The target is a sulfurtransferase from Chromatiaceae.

Target sequence: MFTTTTELAGRTLEFNKAGYLVSFDDWDREIAQALASQEGLALTERHWKVIEFLRAYYRIHEIPPSPRVIIQAIGQELSVYGPYTRKHLEALFLNGGCKQACRIAGLPRAYCQFC

Starting antibody Fv, numbered sequentially along each chain: VH: EVQLVQSGAEVKKPGSSVKVSCKASGGSISIKGISWVRQAPGQGLEWMGAIIPKKGYINYAQKFQGRVTITADESTSTAYMELSSLRSEDTAVYYCARRPEEHFERRYWGQGTLVTVSS VL: NFMLTQPHSVSESPGKTVTISCTRSSGSTEPFYVQWYQQRPGSAPTTVIYEDVKRPSGVPDRFSGSIDSSSNSASLTISGLKTEDEADYYCQSFDQKSYSKVFGGGTKLTVL

All structures and effects on binding described here are computed estimates, and none has been tested by experiment.

The first trial changes VH lysine 55 to phenylalanine in CDR-H2. The lysine lies against Glu52 and Phe53 of a target helix, forming a salt bridge with the glutamate. The variant is predicted to bind far more tightly and becomes the baseline. The ring keeps both neighbors and also reaches target Ala56 and Ile74, suggesting that covering this nonpolar patch is worth more than the charge. VH Lys54 takes over the salt bridge.

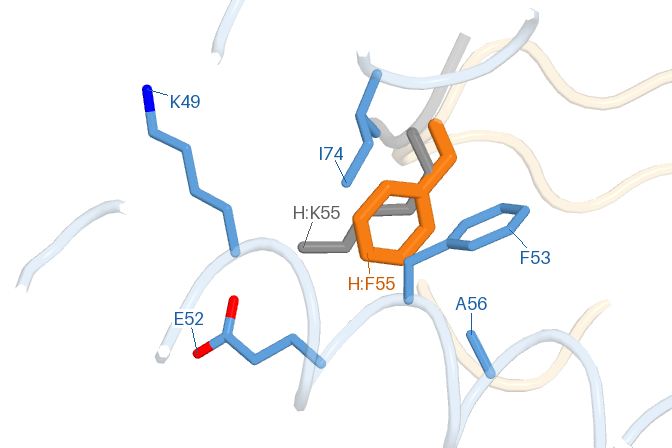
VH lysine 55 (gray) to phenylalanine (orange), with target Glu52, Phe53, Ala56 and Ile74 (blue). The close-ups each come from a single predicted structure, whose polar contacts are dashed; a bond that most other predictions lack is treated as absent in the text.

The second trial changes VL lysine 54 to histidine in CDR-L2, where the lysine hydrogen-bonds to the backbone of target Val22. The design scores far below the baseline. Histidine makes no lasting contact, probably because it is too short to reach that loop.

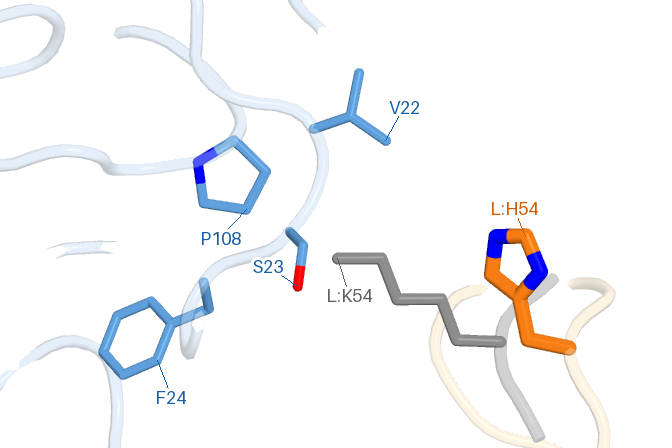
VL lysine 54 to histidine, near target Val22, Ser23 and Phe24.

The third trial combines VH phenylalanine 55 to tyrosine, on the nonpolar patch, with VH arginine 99 to serine in CDR-H3. The arginine touches target Phe24, Arg59 and Glu62 and pairs with Asp25. The modelled interface deteriorates sharply. Tyrosine keeps the patch except for target Glu52, while serine only grazes Arg59. Losing the long cation is the likelier cause, although the added hydroxyl may also cost something.

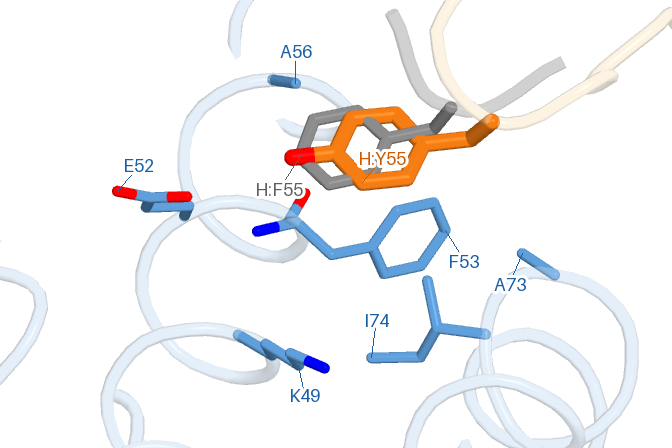
VH phenylalanine 55 to tyrosine, with target Glu52, Phe53, Ala56 and Ile74.

In the fourth trial, VH isoleucine 31 to asparagine accompanies VH glutamate 101 to aspartate. The isoleucine, in CDR-H1, makes a backbone hydrogen bond to target Arg59, and the glutamate brushes target Asp25. The pair is inferior by the score. The hydrogen bond disappears, and the new aspartate sits close to Asp25, where like charges plausibly repel.

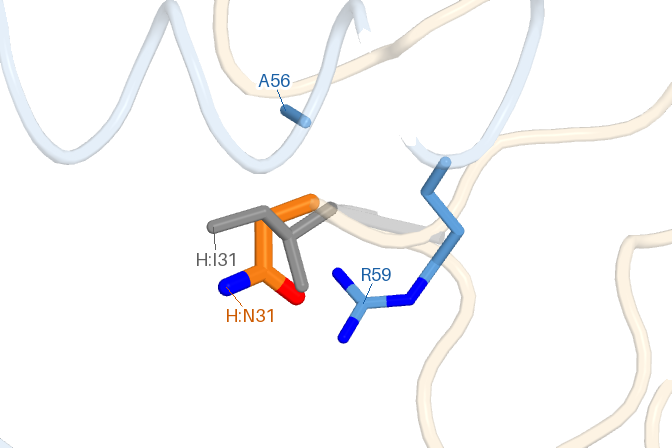
VH isoleucine 31 to asparagine, beside target Ala56 and Arg59.

The fifth trial makes one replacement, VH phenylalanine 55 to threonine, at the ring covering target Glu52, Phe53, Ala56 and Ile74. Predicted binding is much weaker. The complex cannot be placed reliably, so its contacts are unknown, but a small, branched side chain presumably cannot span this patch.

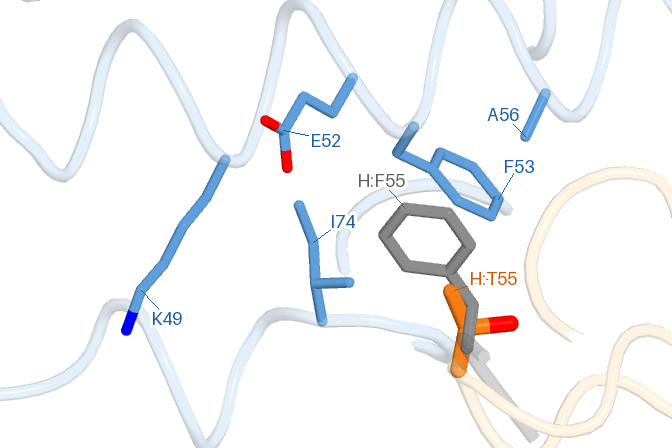
VH phenylalanine 55 to threonine, overlaid on the baseline pose near target Phe53, Ala56 and Ile74.

The sixth trial changes VH alanine 50 to serine and VH tyrosine 57 to arginine, both in CDR-H2. The alanine scarcely meets target Ile60 and His61, whereas the tyrosine rests against target Phe53, Tyr57 and His61 and hydrogen-bonds to the histidine. The predicted effect is strongly negative. No dependable pose emerges. Arginine may fit the aromatic cluster poorly, though its effect cannot be separated from that of serine.

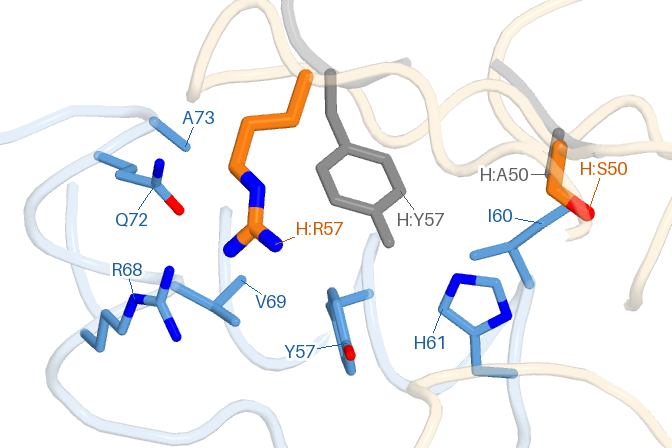
VH tyrosine 57 to arginine and alanine 50 to serine, overlaid on the baseline pose near target Tyr57, Ile60 and His61.

The seventh trial pairs VH arginine 99 to glutamate with VL tyrosine 99 to glutamine in CDR-L3. The arginine contacts both target Asp25 and Glu62, and the tyrosine leans on target Val69. This variant scores below the baseline. Glutamine gains a hydrogen bond to target Tyr57, but glutamate settles against Arg59 and Ile60 with its charge near Glu62. Repulsion there is a likely explanation.

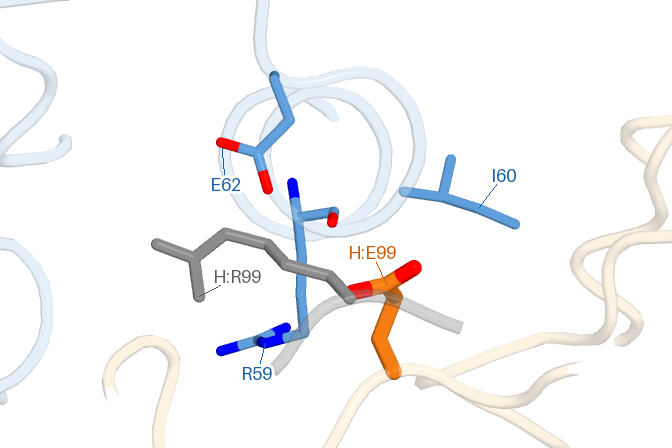
VH arginine 99 to glutamate, with the earlier binder overlaid on the new pose beside target Arg59, Ile60 and Glu62.

The eighth trial changes VH lysine 32 to tyrosine in CDR-H1 and VL glutamate 30 to threonine in CDR-L1. The lysine lies against target Arg59, and the glutamate has no stable partner. The modelled interface improves, and both replacements enter the baseline. Tyrosine keeps the Arg59 contact without setting two positive charges together, while threonine makes a backbone hydrogen bond to target Arg109. Either could account for the gain. Nearby, VH Arg99 leaves target Asp25 and now bonds to Glu62 and the Arg59 backbone.

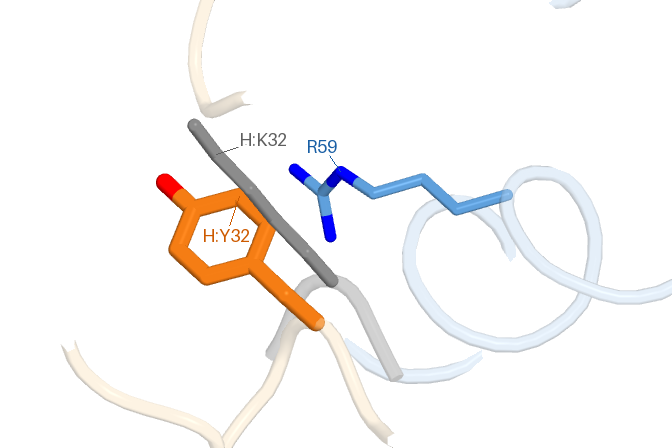
VH lysine 32 to tyrosine, beside target Arg59.

In the ninth trial, VH tyrosine 57 to isoleucine alters the contact with the aromatic cluster, and VL threonine 30 to glutamine alters the partner of target Arg109. The result is far inferior by the score. Isoleucine touches target Phe53, Tyr57 and Ala73 but loses His61, and glutamine trades the Arg109 bond for contact with target Phe114. Nonpolar packing may be a poor substitute for these hydrogen bonds.

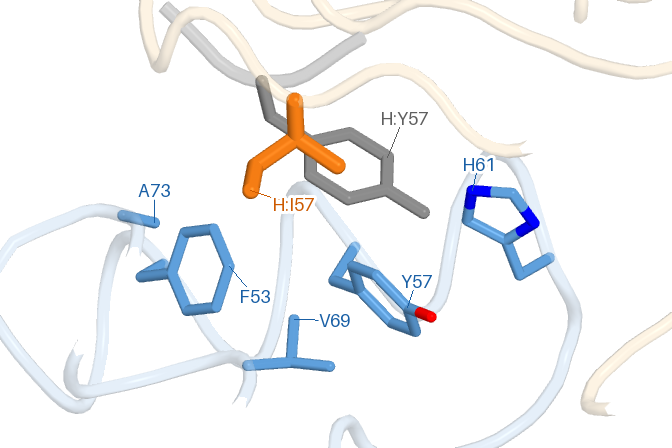
VH tyrosine 57 to isoleucine, among target Phe53, Tyr57, His61 and Ala73.

The tenth trial changes VL tyrosine 99 to phenylalanine, beside target Val69, and VL lysine 101 to arginine. The lysine touches target His61, bonds to the Ile60 backbone and pairs with Glu62. The variant is predicted to bind far more weakly. Arginine preserves both polar interactions but loses His61, while phenylalanine leaves Val69 and only skims target Tyr57 and His61. Even conservative replacements seem able to loosen the fit of CDR-L3.

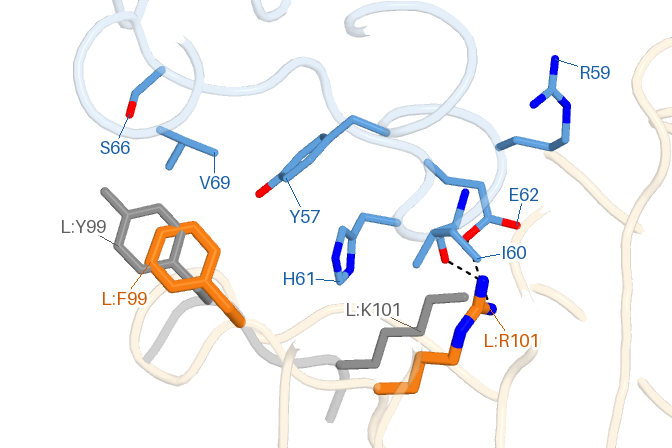
VL lysine 101 to arginine and tyrosine 99 to phenylalanine, with target Tyr57, Ile60, His61, Glu62 and Val69.

The eleventh trial joins VH tyrosine 57 to threonine, at the aromatic cluster, with VL phenylalanine 32 to tyrosine, at target Ile63. The predicted effect is negative. Threonine retains only target Phe53, and the new VL ring shifts to target Tyr111. VH Asn59 picks up a hydrogen bond to target His61, but this apparently does not make up for the lost packing.

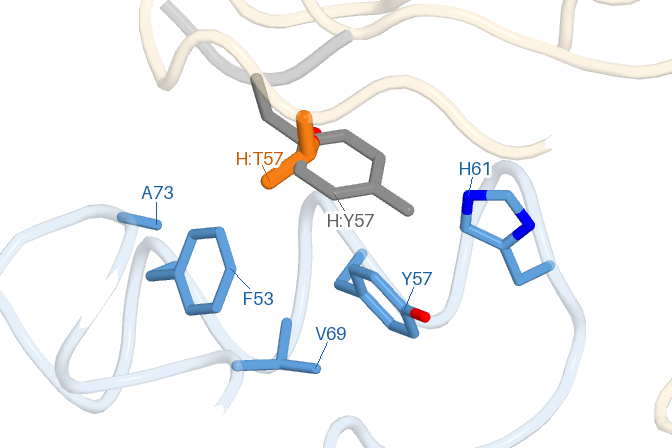
VH tyrosine 57 to threonine, with target Phe53, Tyr57 and His61.

The twelfth trial changes VH phenylalanine 55 to arginine and VL tyrosine 99 to glycine. These rings cover the target's Phe53 patch and Val69, respectively. The design scores far below the baseline, and its pose is too uncertain to interpret. Removing both aromatic contacts is a plausible cause.

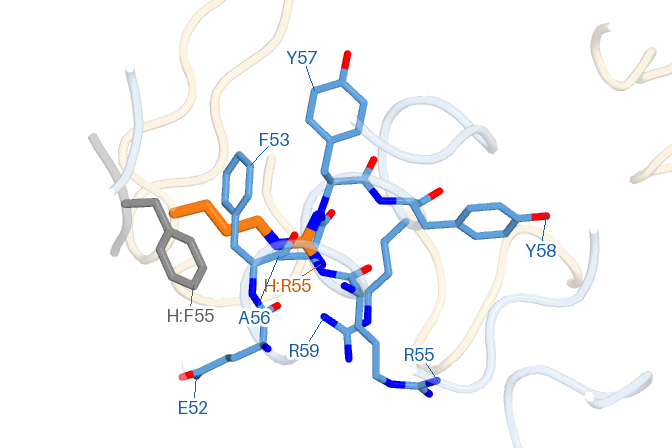
VH phenylalanine 55 to arginine, overlaid on the baseline pose near target Glu52, Phe53 and Ala56.

The thirteenth trial combines VH isoleucine 31 to asparagine with VL tyrosine 33 to valine. The isoleucine bonds through its backbone to target Arg59, and the tyrosine lies on target Arg109 and Tyr111. Predicted binding is essentially unchanged, and the baseline stands. Asparagine keeps the backbone bond this time, and valine keeps Arg109. This tolerance hints that the aspartate was the larger liability in the fourth trial.

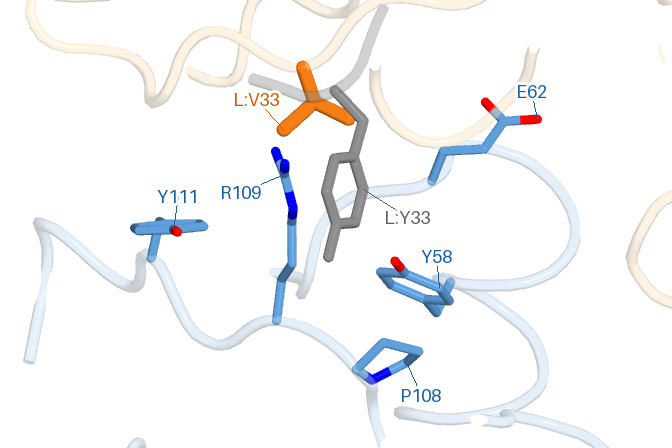
VL tyrosine 33 to valine, with target Tyr58, Arg109 and Tyr111.

The fourteenth trial changes VL phenylalanine 32 to tyrosine, at target Ile63, and VL lysine 101 to phenylalanine, at target Ile60, His61 and Glu62. The modelled interface deteriorates greatly, leaving no trustworthy pose. A phenyl ring can supply neither the lysine's hydrogen bond nor its salt bridge, which probably contributes.

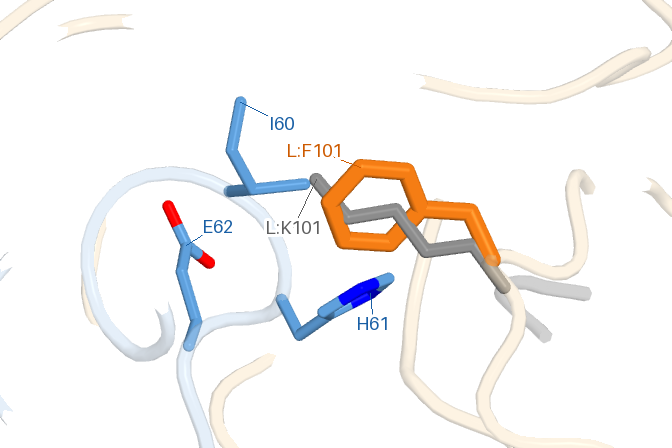
VL lysine 101 to phenylalanine, with target Ile60, His61 and Glu62.

In the fifteenth trial, VH tyrosine 32 to valine accompanies VH arginine 99 to tyrosine. Both original residues touch target Arg59, and the arginine also bonds to its backbone and pairs with target Glu62. The variant is much inferior by the score. Both new residues still meet Arg59, but the backbone bond is gone and a hydrogen bond replaces the salt bridge. This again suggests that Glu62 prefers a cationic partner.

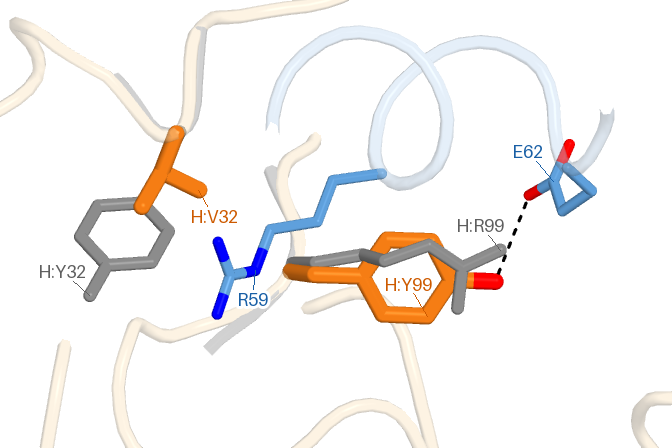
VH arginine 99 to tyrosine and tyrosine 32 to valine, beside target Arg59 and Glu62.

The sixteenth trial changes VH tyrosine 32 to phenylalanine, against target Arg59, and VL tyrosine 99 to glutamate, against target Val69. The design scores above the baseline and replaces it. Both contacts persist, so the VH hydroxyl appears dispensable. Glutamate adds a hydrogen bond to target Tyr57, and VL Gln96 gains one to the target Pro64 backbone. A carboxylate is a good acceptor for a phenolic hydroxyl, though neither replacement is tested alone.

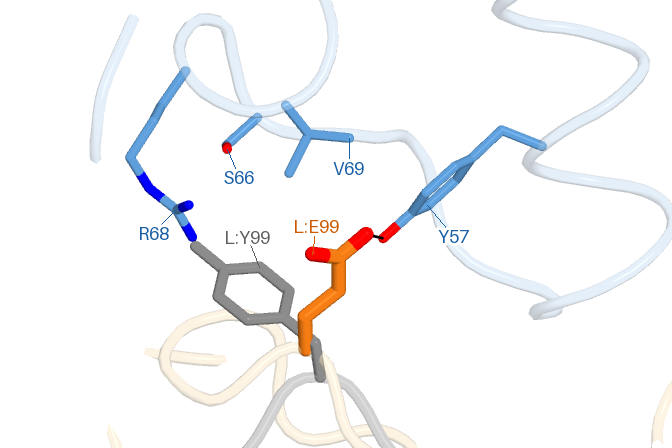
VL tyrosine 99 to glutamate, with target Tyr57, Ser66, Arg68 and Val69.

The seventeenth trial changes VH isoleucine 34 to alanine and VH arginine 99 to glutamate. The isoleucine grazes target Ile60, while the arginine holds target Arg59 and Glu62. The variant is predicted to bind more weakly. Alanine has no persistent contact, and glutamate again puts a negative charge near Glu62, probably turning attraction into repulsion.

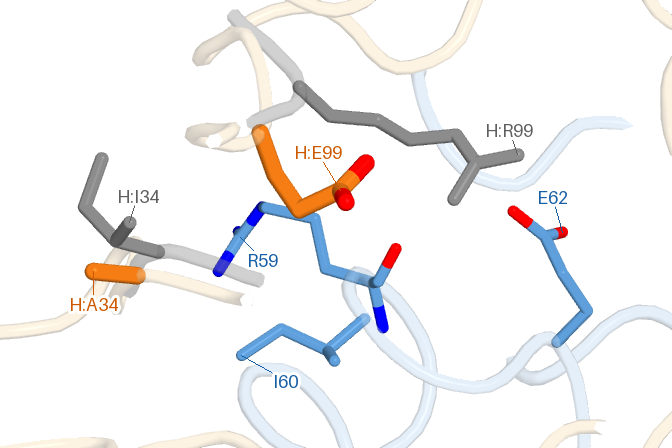
VH arginine 99 to glutamate and isoleucine 34 to alanine, with target Arg59, Ile60 and Glu62.

The best design is that of the sixteenth trial, carrying VH Phe32 and Phe55 with VL Thr30 and Glu99. It scores far above the starting design, and its interface is modelled with confidence.

Final sequence: VH: EVQLVQSGAEVKKPGSSVKVSCKASGGSISIFGISWVRQAPGQGLEWMGAIIPKFGYINYAQKFQGRVTITADESTSTAYMELSSLRSEDTAVYYCARRPEEHFERRYWGQGTLVTVSS VL: NFMLTQPHSVSESPGKTVTISCTRSSGSTTPFYVQWYQQRPGSAPTTVIYEDVKRPSGVPDRFSGSIDSSSNSASLTISGLKTEDEADYYCQSFDQKSESKVFGGGTKLTVL

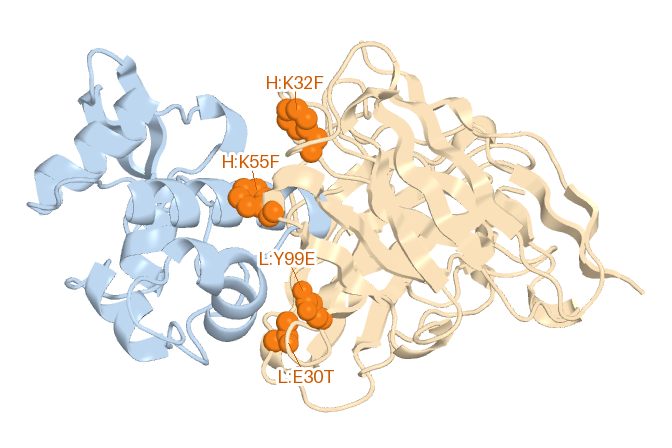
The final complex, with the target pale blue, the binder pale orange and side chains that differ from the start as orange spheres.

The predictions favor aromatic residues against the target's helical face. Phenylalanine at VH 55, the only gain traced to a single replacement, covers target Phe53, Ala56 and Ile74. Tyrosine at VH 57 joins the aromatic cluster and bonds to target His61. Positive charge is favored around target Glu62, from VH Arg99 and VL Lys101, and VL Lys54 appears to need its reach to the target Val22 backbone. Paired replacements give less direct support to a ring at VH 32 against target Arg59, glutamate at VL 99 near target Tyr57, and threonine at VL 30.

The models argue against small or charged residues at VH 55 and 57, acidic side chains close to target Glu62 or Asp25, and exchanges of the two VL lysines that bond to the target's backbone.